# Side-chain replacements in a nanobody against an IPExxxVDY family protein

The target was an IPExxxVDY family protein from Cytophagales.

Target sequence: MIGIDIGRVIISGDTDIPNQFFSEDYLSVLPVNQAFDAIRQIVEKYGSTKVHLVSKCGELTQQRTLHWLDHHQFFETTGVFRSQVWFCRERHEKQGICEAQGIRTFIDDRFTVLQHLLELDRLLLFCPSEKELEAFEAAQKPEKIQIVDGWETALKVLIK

Starting nanobody, numbered sequentially along the chain: QVKLQESGGGLVQPGGSLRLSCASSVPISSLYFMGWYRQAPGKQRELVAGIFDDDSIDYADSVKGRFTISRDDAKNTVFLQMNSLTTEDTAVYYCNAVLERRRRFTNYWGQGTQVTVSS

Structure prediction before any mutation:
Amino acid sequence: MIGIDIGRVIISGDTDIPNQFFSEDYLSVLPVNQAFDAIRQIVEKYGSTKVHLVSKCGELTQQRTLHWLDHHQFFETTGVFRSQVWFCRERHEKQGICEAQGIRTFIDDRFTVLQHLLELDRLLLFCPSEKELEAFEAAQKPEKIQIVDGWETALKVLIK
Amino acid sequence: QVKLQESGGGLVQPGGSLRLSCASSVPISSLYFMGWYRQAPGKQRELVAGIFDDDSIDYADSVKGRFTISRDDAKNTVFLQMNSLTTEDTAVYYCNAVLERRRRFTNYWGQGTQVTVSS
């Protein structure tokens, strides 16, 4: 089963309007390039029951995230089940969700999250910031982690 | 770091054929993936065909049976033979490569070549 982070992986973190996701205009935040189409193809290959979203955030961000996904027709476009979206409050809790759901592949933009998931089979570090790359290098570049520069690349790694 | 140069685009009538070429600045054997995408006006860029480092080949459903991807390692070149062309095949065709080094996968694009299918 595949777990996918939401922030900066599906919902764009970069915008011309600073802090837009925390304003009244949060629904105008764009998807990450190719995210919907790539996830649709992953669902097509593995099935809707095999794809999960997993996000660490607070209560307000959780509500806005769910509303954003519905507003942009994410579930209709990709075939991901709304019942397979999981939220937690602390980074280590993603490991418990992965264990409970049988998630063995995980995609996240943060090494500081993926370092808690090293027992999984496959880990993709998605478009990491320089700060996250520095953390990855300081941790001696764990061998299980693969770095991808976008969804078109991630899809090729995941579908192969 | 990887430079890709497309050639072979142009104008062709429906039912006709074209052969696209993409020369790589590095050996194809050193690439994780090499292939072709296309983008029609007002549409998202889509995969057409590609070859992975294990020689597996992927085709878009819309081109299966009509298009054939091949490689020539001596020339560092990948080819796309396009047969039975229709107006729906009109697009800019981009060569694409993915380089893997030390588990970092990096995407490279050519400049694109126009393919126009019209009577």

All structures here were computed, and every effect on binding is a prediction drawn from the modelled interface rather than a measurement.

## CDR2 and CDR1, and position 105 of CDR3

With Asp58Glu, the complex was predicted to be far looser than with the parent, meaning the best design so far, here the starting nanobody. The binder's Asp58, in CDR2, had no steady contact with the target, yet the variant could not be placed reliably. Glutamate keeps the charge and adds only a methylene, and the contacts did not explain the loss.

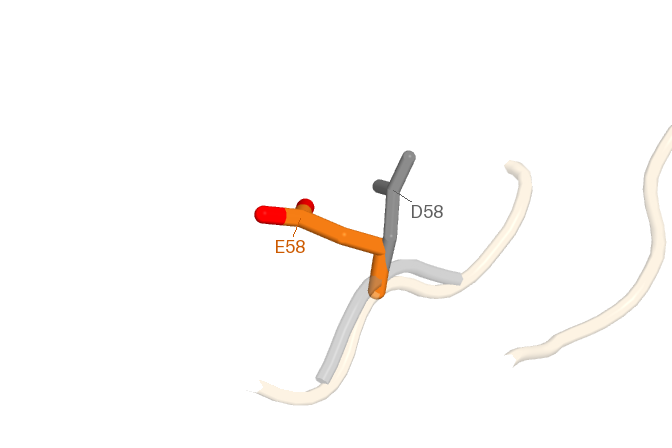
Asp58Glu overlaid on the parent's pose, with no target residue near enough to draw; close-ups show the old side chain in gray, the new in orange and target residues in blue. Here and below, any dashes link polar atoms that lie close in one sampled model; the text counts only contacts that most of the models share.

Phe105Leu left the binder's predicted hold looser than the parent's. In CDR3, Phe105 lay against the target's Gln146, Thr153 and Val157, while its backbone hydrogen-bonded to that of the target's Ile147. Leucine kept all of this except the reach to Val157, and the binder's Asp54 also lost touch with the target's Lys160. A smaller hydrophobic side chain probably filled this space between strand and helix less well.

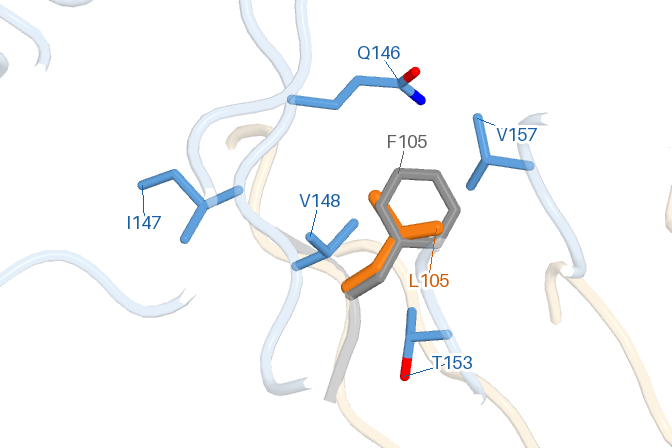
Phe105Leu with target residues Gln146, Ile147, Val148, Thr153 and Val157.

Given Phe33Met, the binder was expected to bind far worse. Phe33, in CDR1, rested against the target's Lys156, and with methionine no dependable binding mode emerged. A flat, rigid ring may support the hydrocarbon stem of a lysine better than a flexible chain does.

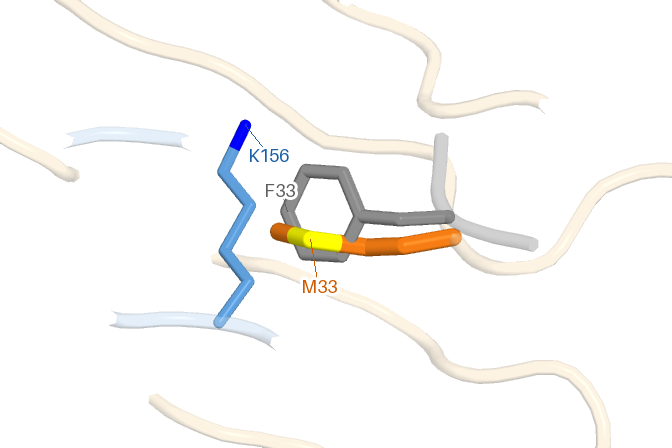
Phe33Met beside the target's Lys156.

The complex bearing Phe105Ala was likely far looser than the parent's, and its geometry was uncertain. Alanine can make the same backbone hydrogen bonds as phenylalanine, but a methyl group can hardly span the target's Gln146, Thr153 and Val157. Backbone pairing alone was apparently not enough here.

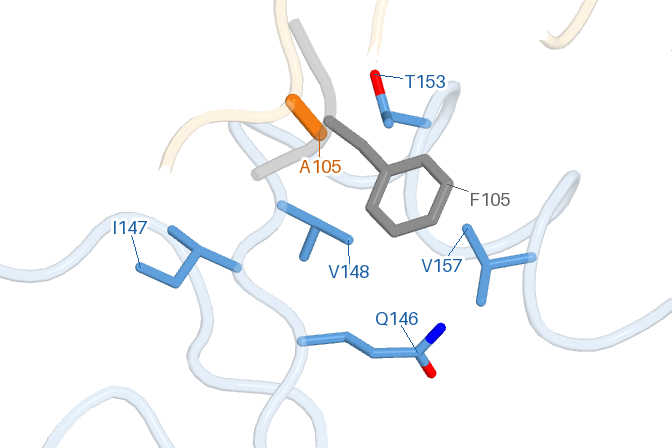
Phe105Ala overlaid on the parent's pose, with target residues Gln146, Ile147, Thr153 and Val157.

Phe105Gln greatly weakened the modelled hold, again leaving no trustworthy complex. Glutamine is longer than alanine, but it offers a polar amide where the ring had met the target's Val157 and Thr153. This suggested that the site needed nonpolar surface as well as reach.

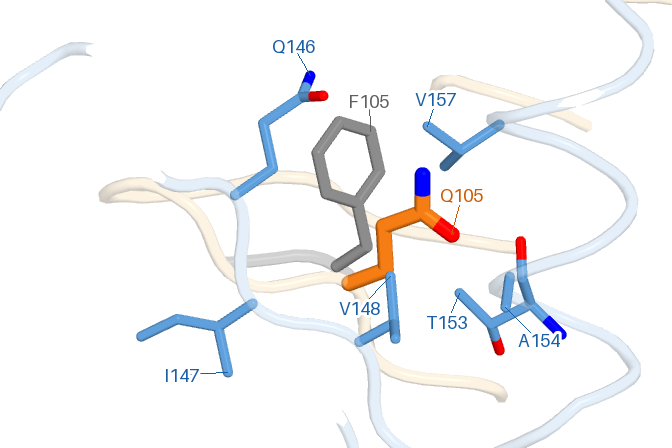
Phe105Gln overlaid on the parent's pose, with target residues Gln146, Thr153, Ala154 and Val157.

## CDR3 along the target's strand, with CDR1 positions

With Arg104His, the binder was predicted to bind far worse. The binder's Arg104 leaned on the target's Ile147 without forming a salt bridge, and the histidine variant found no convincing position. Arginine's aliphatic stem may have been the useful part, something a short polar ring would imitate poorly.

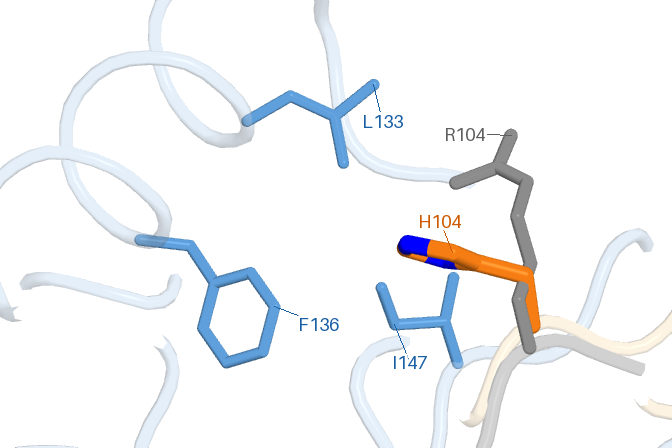
Arg104His overlaid on the parent's pose, with target residues Leu133, Phe136 and Ile147.

The Arg103Ser complex was computed to be far looser than the parent's. The binder's Arg103 hydrogen-bonded to the target's backbone at Lys141, Pro142, Glu143 and Ile145, lay along Glu143 and Gln146, and paired its own backbone with Ile147. Arginine is well suited to reaching into a loop and donating hydrogen bonds to several carbonyls at once. Serine was presumably too short for that, and no reliable arrangement was found.

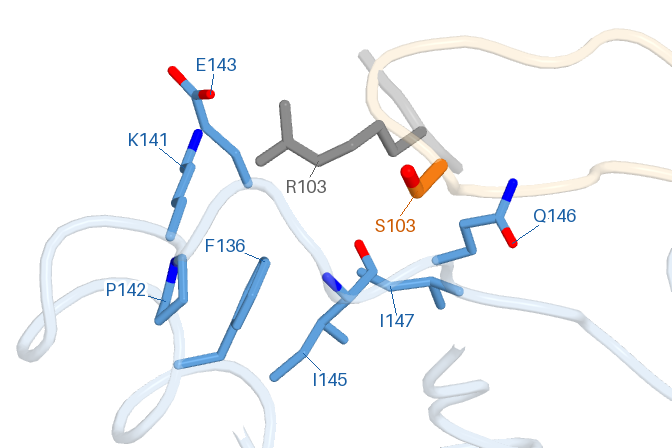
Arg103Ser overlaid on the parent's pose, with target residues Lys141, Pro142, Glu143, Ile145, Gln146 and Ile147.

Ile28Val+Arg102Ser left the predicted hold tighter, and this variant became the parent. Neither binder position, 28 in CDR1 or 102 in CDR3, touched the target steadily before or after, so the contacts offered no explanation. An effect on loop shape or overall charge was possible, but neither replacement was tried alone and neither could be given the credit.

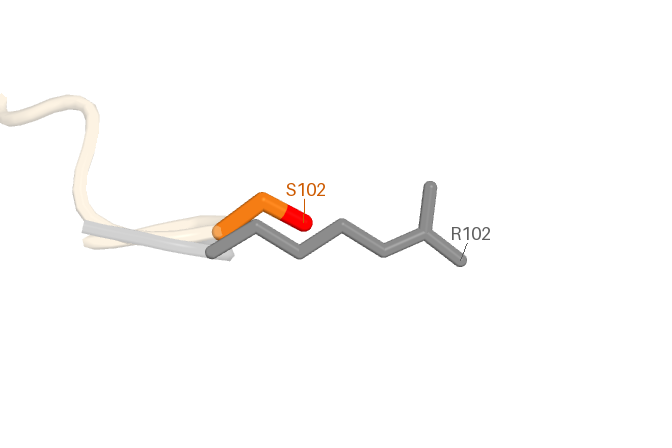
Arg102Ser, with no target residue near enough to draw.

Given Arg104Lys+Asn107Asp, the binder was expected to bind worse than the new parent. Lys104 still met the target's Ile147. The binder's Asn107 had made a backbone hydrogen bond to the target's Asp149 and a hydrogen bond to Lys156, whereas Asp107 gave up Asp149, touched and hydrogen-bonded to Thr153, and formed a salt bridge with Lys156.

Elsewhere, the binder's Phe52 reached the target's Ile159, and the binder's Asp58 formed a salt bridge with the target's Lys45. However, the binder's Asp61 came close to the like-charged Glu44 of the target, and Arg103 lost its bond to the target's Ile145 backbone. New salt bridges thus did not guarantee a better prediction, though the loss could not be assigned to either replacement.

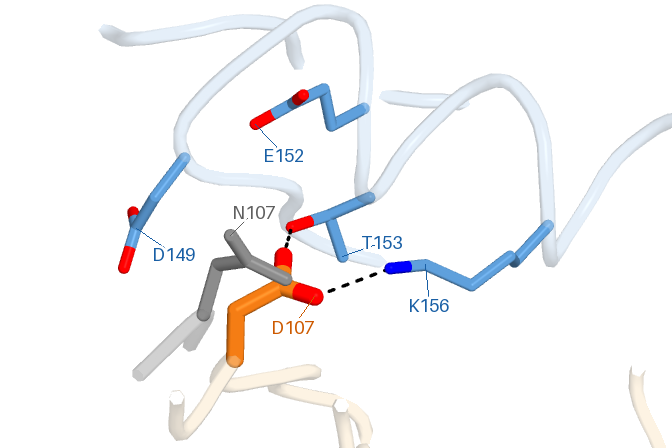
Asn107Asp with target residues Asp149, Glu152, Thr153 and Lys156.

The complex bearing Tyr32Ile+Arg103His was likely far looser, and it could not be modelled with confidence. In the parent, the binder's Tyr32 lay against the target's Val157 and Lys160, while Arg103 bonded to the backbone around the target's Glu143. Histidine lacks arginine's reach, which would fit the serine result, but the loss of the tyrosine ring could also have contributed.

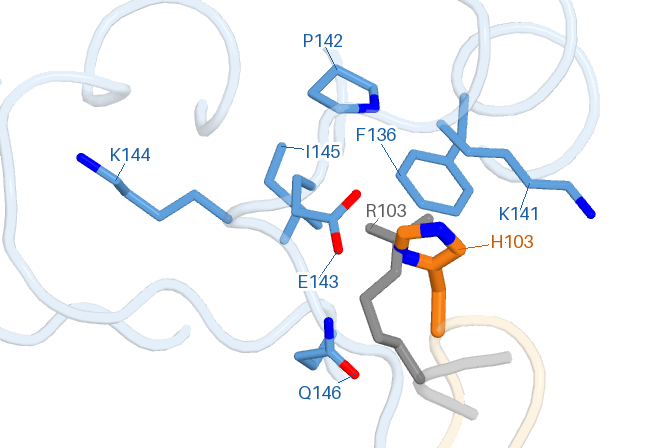
Arg103His with target residues Phe136, Lys141, Pro142, Glu143, Ile145 and Gln146.

## CDR3 around the target's Asp149 and Ile147

Thr106Arg left the predicted hold about as it was, and the parent was kept. Both threonine and arginine only grazed the target's Asp149, so the opposite charges did not produce a salt bridge. The binder's Arg104 picked up a contact with the target's Leu133, to no evident benefit. Position 106 seemed to lie at the margin of the interface.

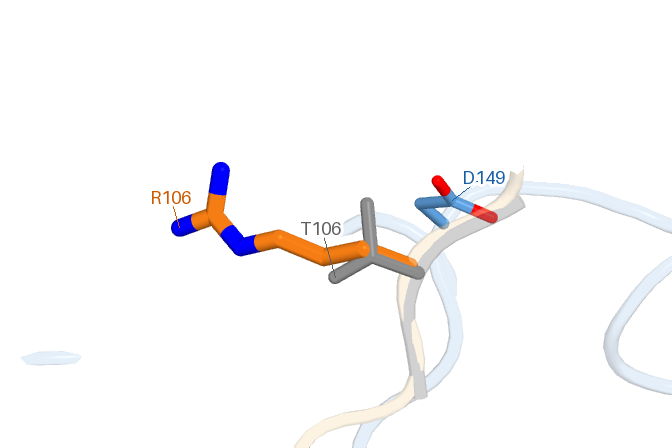
Thr106Arg beside the target's Asp149.

With Asn107Ser, the binder was predicted to bind far better, and the replacement was carried forward. Serine kept the backbone hydrogen bond to the target's Asp149 but dropped asparagine's bond to Lys156. Meanwhile the binder's Asp54 gained a salt bridge with the target's Lys160, and its Tyr32 lost contact with the target's Val157. A smaller residue may have let the binder settle more comfortably against the helix, which would make the lost hydrogen bond a price worth paying.

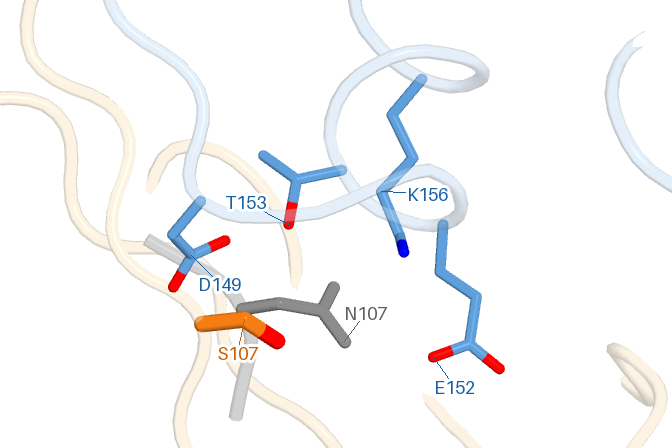
Asn107Ser with target residues Asp149, Glu152, Thr153 and Lys156.

The Arg104Thr complex was computed to be far looser than that of the Ser107 parent. Threonine still touched the target's Ile147, but the binder's Tyr32 lost a hydrogen bond to the target's Lys156 backbone, and the salt bridge from Asp54 to the target's Lys160 disappeared. A short, partly polar side chain may have seated CDR3 less well, with consequences across the interface.

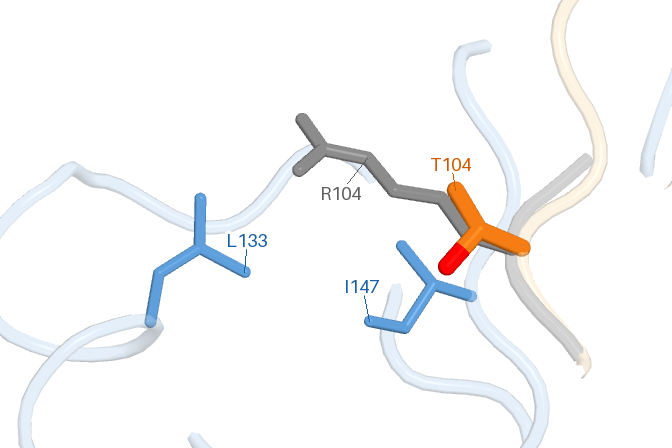
Arg104Thr with target residues Leu133 and Ile147.

Arg103Gln+Phe105Gln left the modelled hold far looser, with no credible placement of the binder. In this parent, Arg103 bonded to the target's backbone at Lys141, Glu143 and Ile145, and Phe105 sat against the target's Gln146, Val148 and Val157. Since Phe105Gln had already been very damaging alone in the starting design, this pair said little about glutamine at 103.

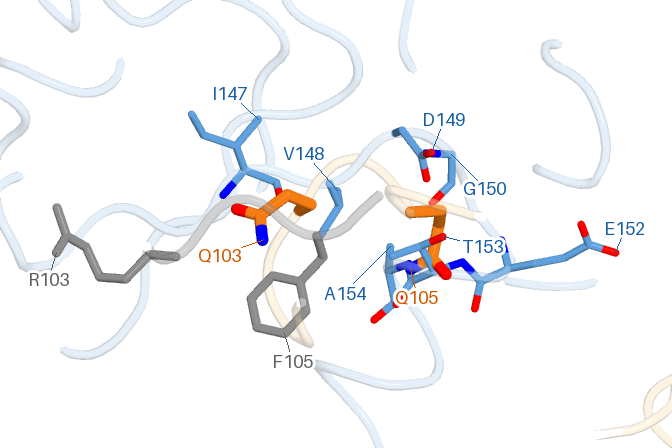
Arg103Gln+Phe105Gln overlaid on the parent's pose, with target residues Ile147, Val148, Asp149, Glu152 and Thr153.

Given Ser107Lys, the binder was expected to bind far worse. Ser107 had engaged the target's Asp149 through its backbone, and the lysine variant gave no well-defined complex. Although the target's Asp149 and Glu152 might seem to invite a positive charge, its Lys156 was also nearby. Crowding, repulsion or both would be consistent with the preference for small, neutral serine.

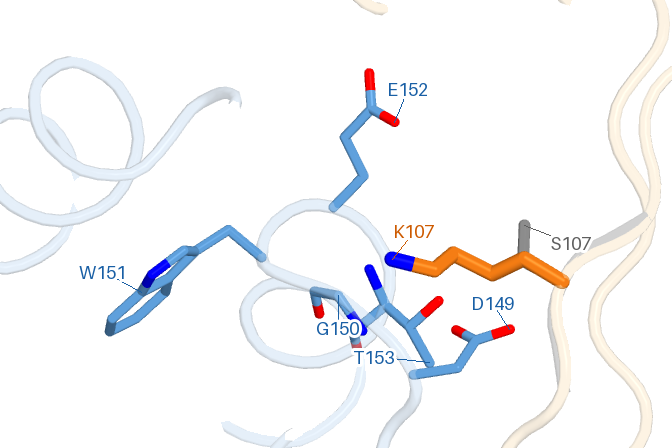
Ser107Lys overlaid on the parent's pose, with target residues Asp149, Gly150, Trp151, Glu152 and Thr153.

The complex bearing Arg104Ile was likely tighter than the parent's, and this variant took over as parent. Isoleucine lay against the target's Ile147 just as arginine had, so the gain came without a new contact partner. Set beside histidine and threonine, it suggested that the position favored a substantial aliphatic surface and needed no charge. Isoleucine's liking for extended backbone may also have helped, but threonine is beta-branched too, so branching alone could not account for it.

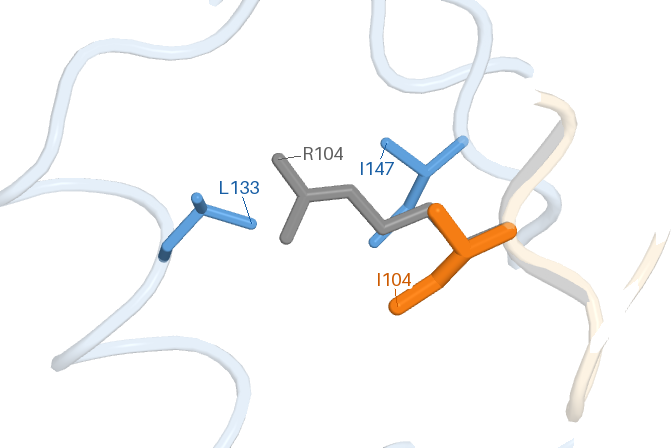
Arg104Ile with target residues Leu133 and Ile147.

## Aromatic residues facing the target's helix

Phe52Asp left the predicted hold far looser than that of the Ile104 parent. The binder's Phe52, in CDR2, lay against the target's Lys156 and Lys160, and with aspartate the binder could not be positioned reliably. An acid beside lysines looks attractive, but the ring probably served by covering their hydrocarbon stems, which a short carboxylate cannot do.

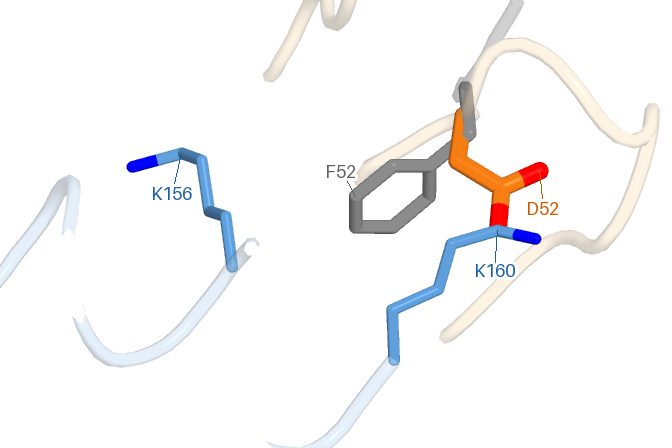
Phe52Asp overlaid on the parent's pose, with target residues Lys156 and Lys160.

With Phe105His, the binder was predicted to bind far worse, and the replacement was not kept. Phe105 had contacted the target's Gln146 and Val157 and paired with the Ile147 backbone, while histidine yielded no dependable complex. Histidine is aromatic but smaller and more polar. Because leucine had done less harm in the starting design, hydrophobic bulk seemed to matter more than simply having a ring.

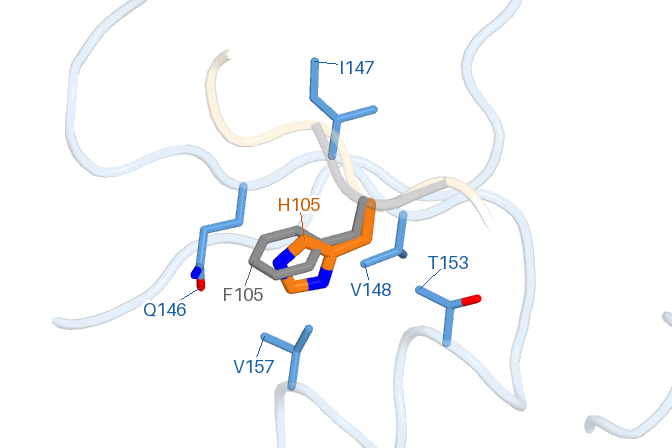
Phe105His overlaid on the parent's pose, with target residues Gln146, Ile147, Val148, Thr153 and Val157.

## The resulting interface

The best design overall carried Ile28Val+Arg102Ser+Arg104Ile+Asn107Ser. It was predicted to bind far better than the starting nanobody, and its interface was modelled with confidence.

Final sequence: QVKLQESGGGLVQPGGSLRLSCASSVPVSSLYFMGWYRQAPGKQRELVAGIFDDDSIDYADSVKGRFTISRDDAKNTVFLQMNSLTTEDTAVYYCNAVLERSRIFTSYWGQGTQVTVSS

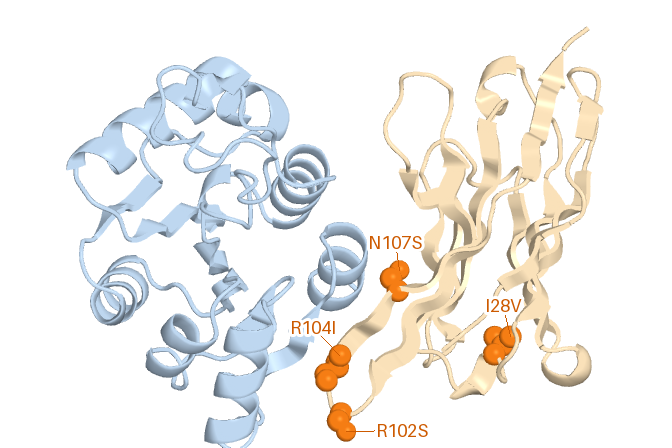
The whole final complex, with the target in pale blue, the binder in pale orange and the side chains that differ from the start as orange spheres.

Along the target's strand, the predictions favored a CDR3 that paired its backbone with Ile147 at positions 103 and 105 and hydrogen-bonded to Asp149 at 107. The preferred side chains were arginine at 103 to reach the target's backbone at Lys141, Glu143 and Ile145, aliphatic isoleucine at 104 against Ile147, phenylalanine at 105 against Gln146 and Val157, and small, neutral serine at 107. Position 106 tolerated either threonine or arginine.

On the target's helix, the modelled interface centered on Lys156, which was surrounded by the binder's Tyr32, Phe33, Tyr37, Phe52 and Val98, with hydrogen bonds from Tyr37 and Asn96. Salt bridges flanked it, from the binder's Arg45 to the target's Glu152 and from the binder's Asp54 to the target's Lys160, and the binder's Trp109 also rested against Glu152. Of these binder residues, only Phe33 and Phe52 were replaced singly, and the predictions favored the ring at both.

The predictions argued against shortening Arg103, putting short polar residues at 104, making 105 smaller or more polar, placing lysine at 107, or changing Asp58 to glutamate. They also gave no support to adding a charge just because the target had an opposite one nearby: at 52, 106 and 107, a neutral side chain did as well or better.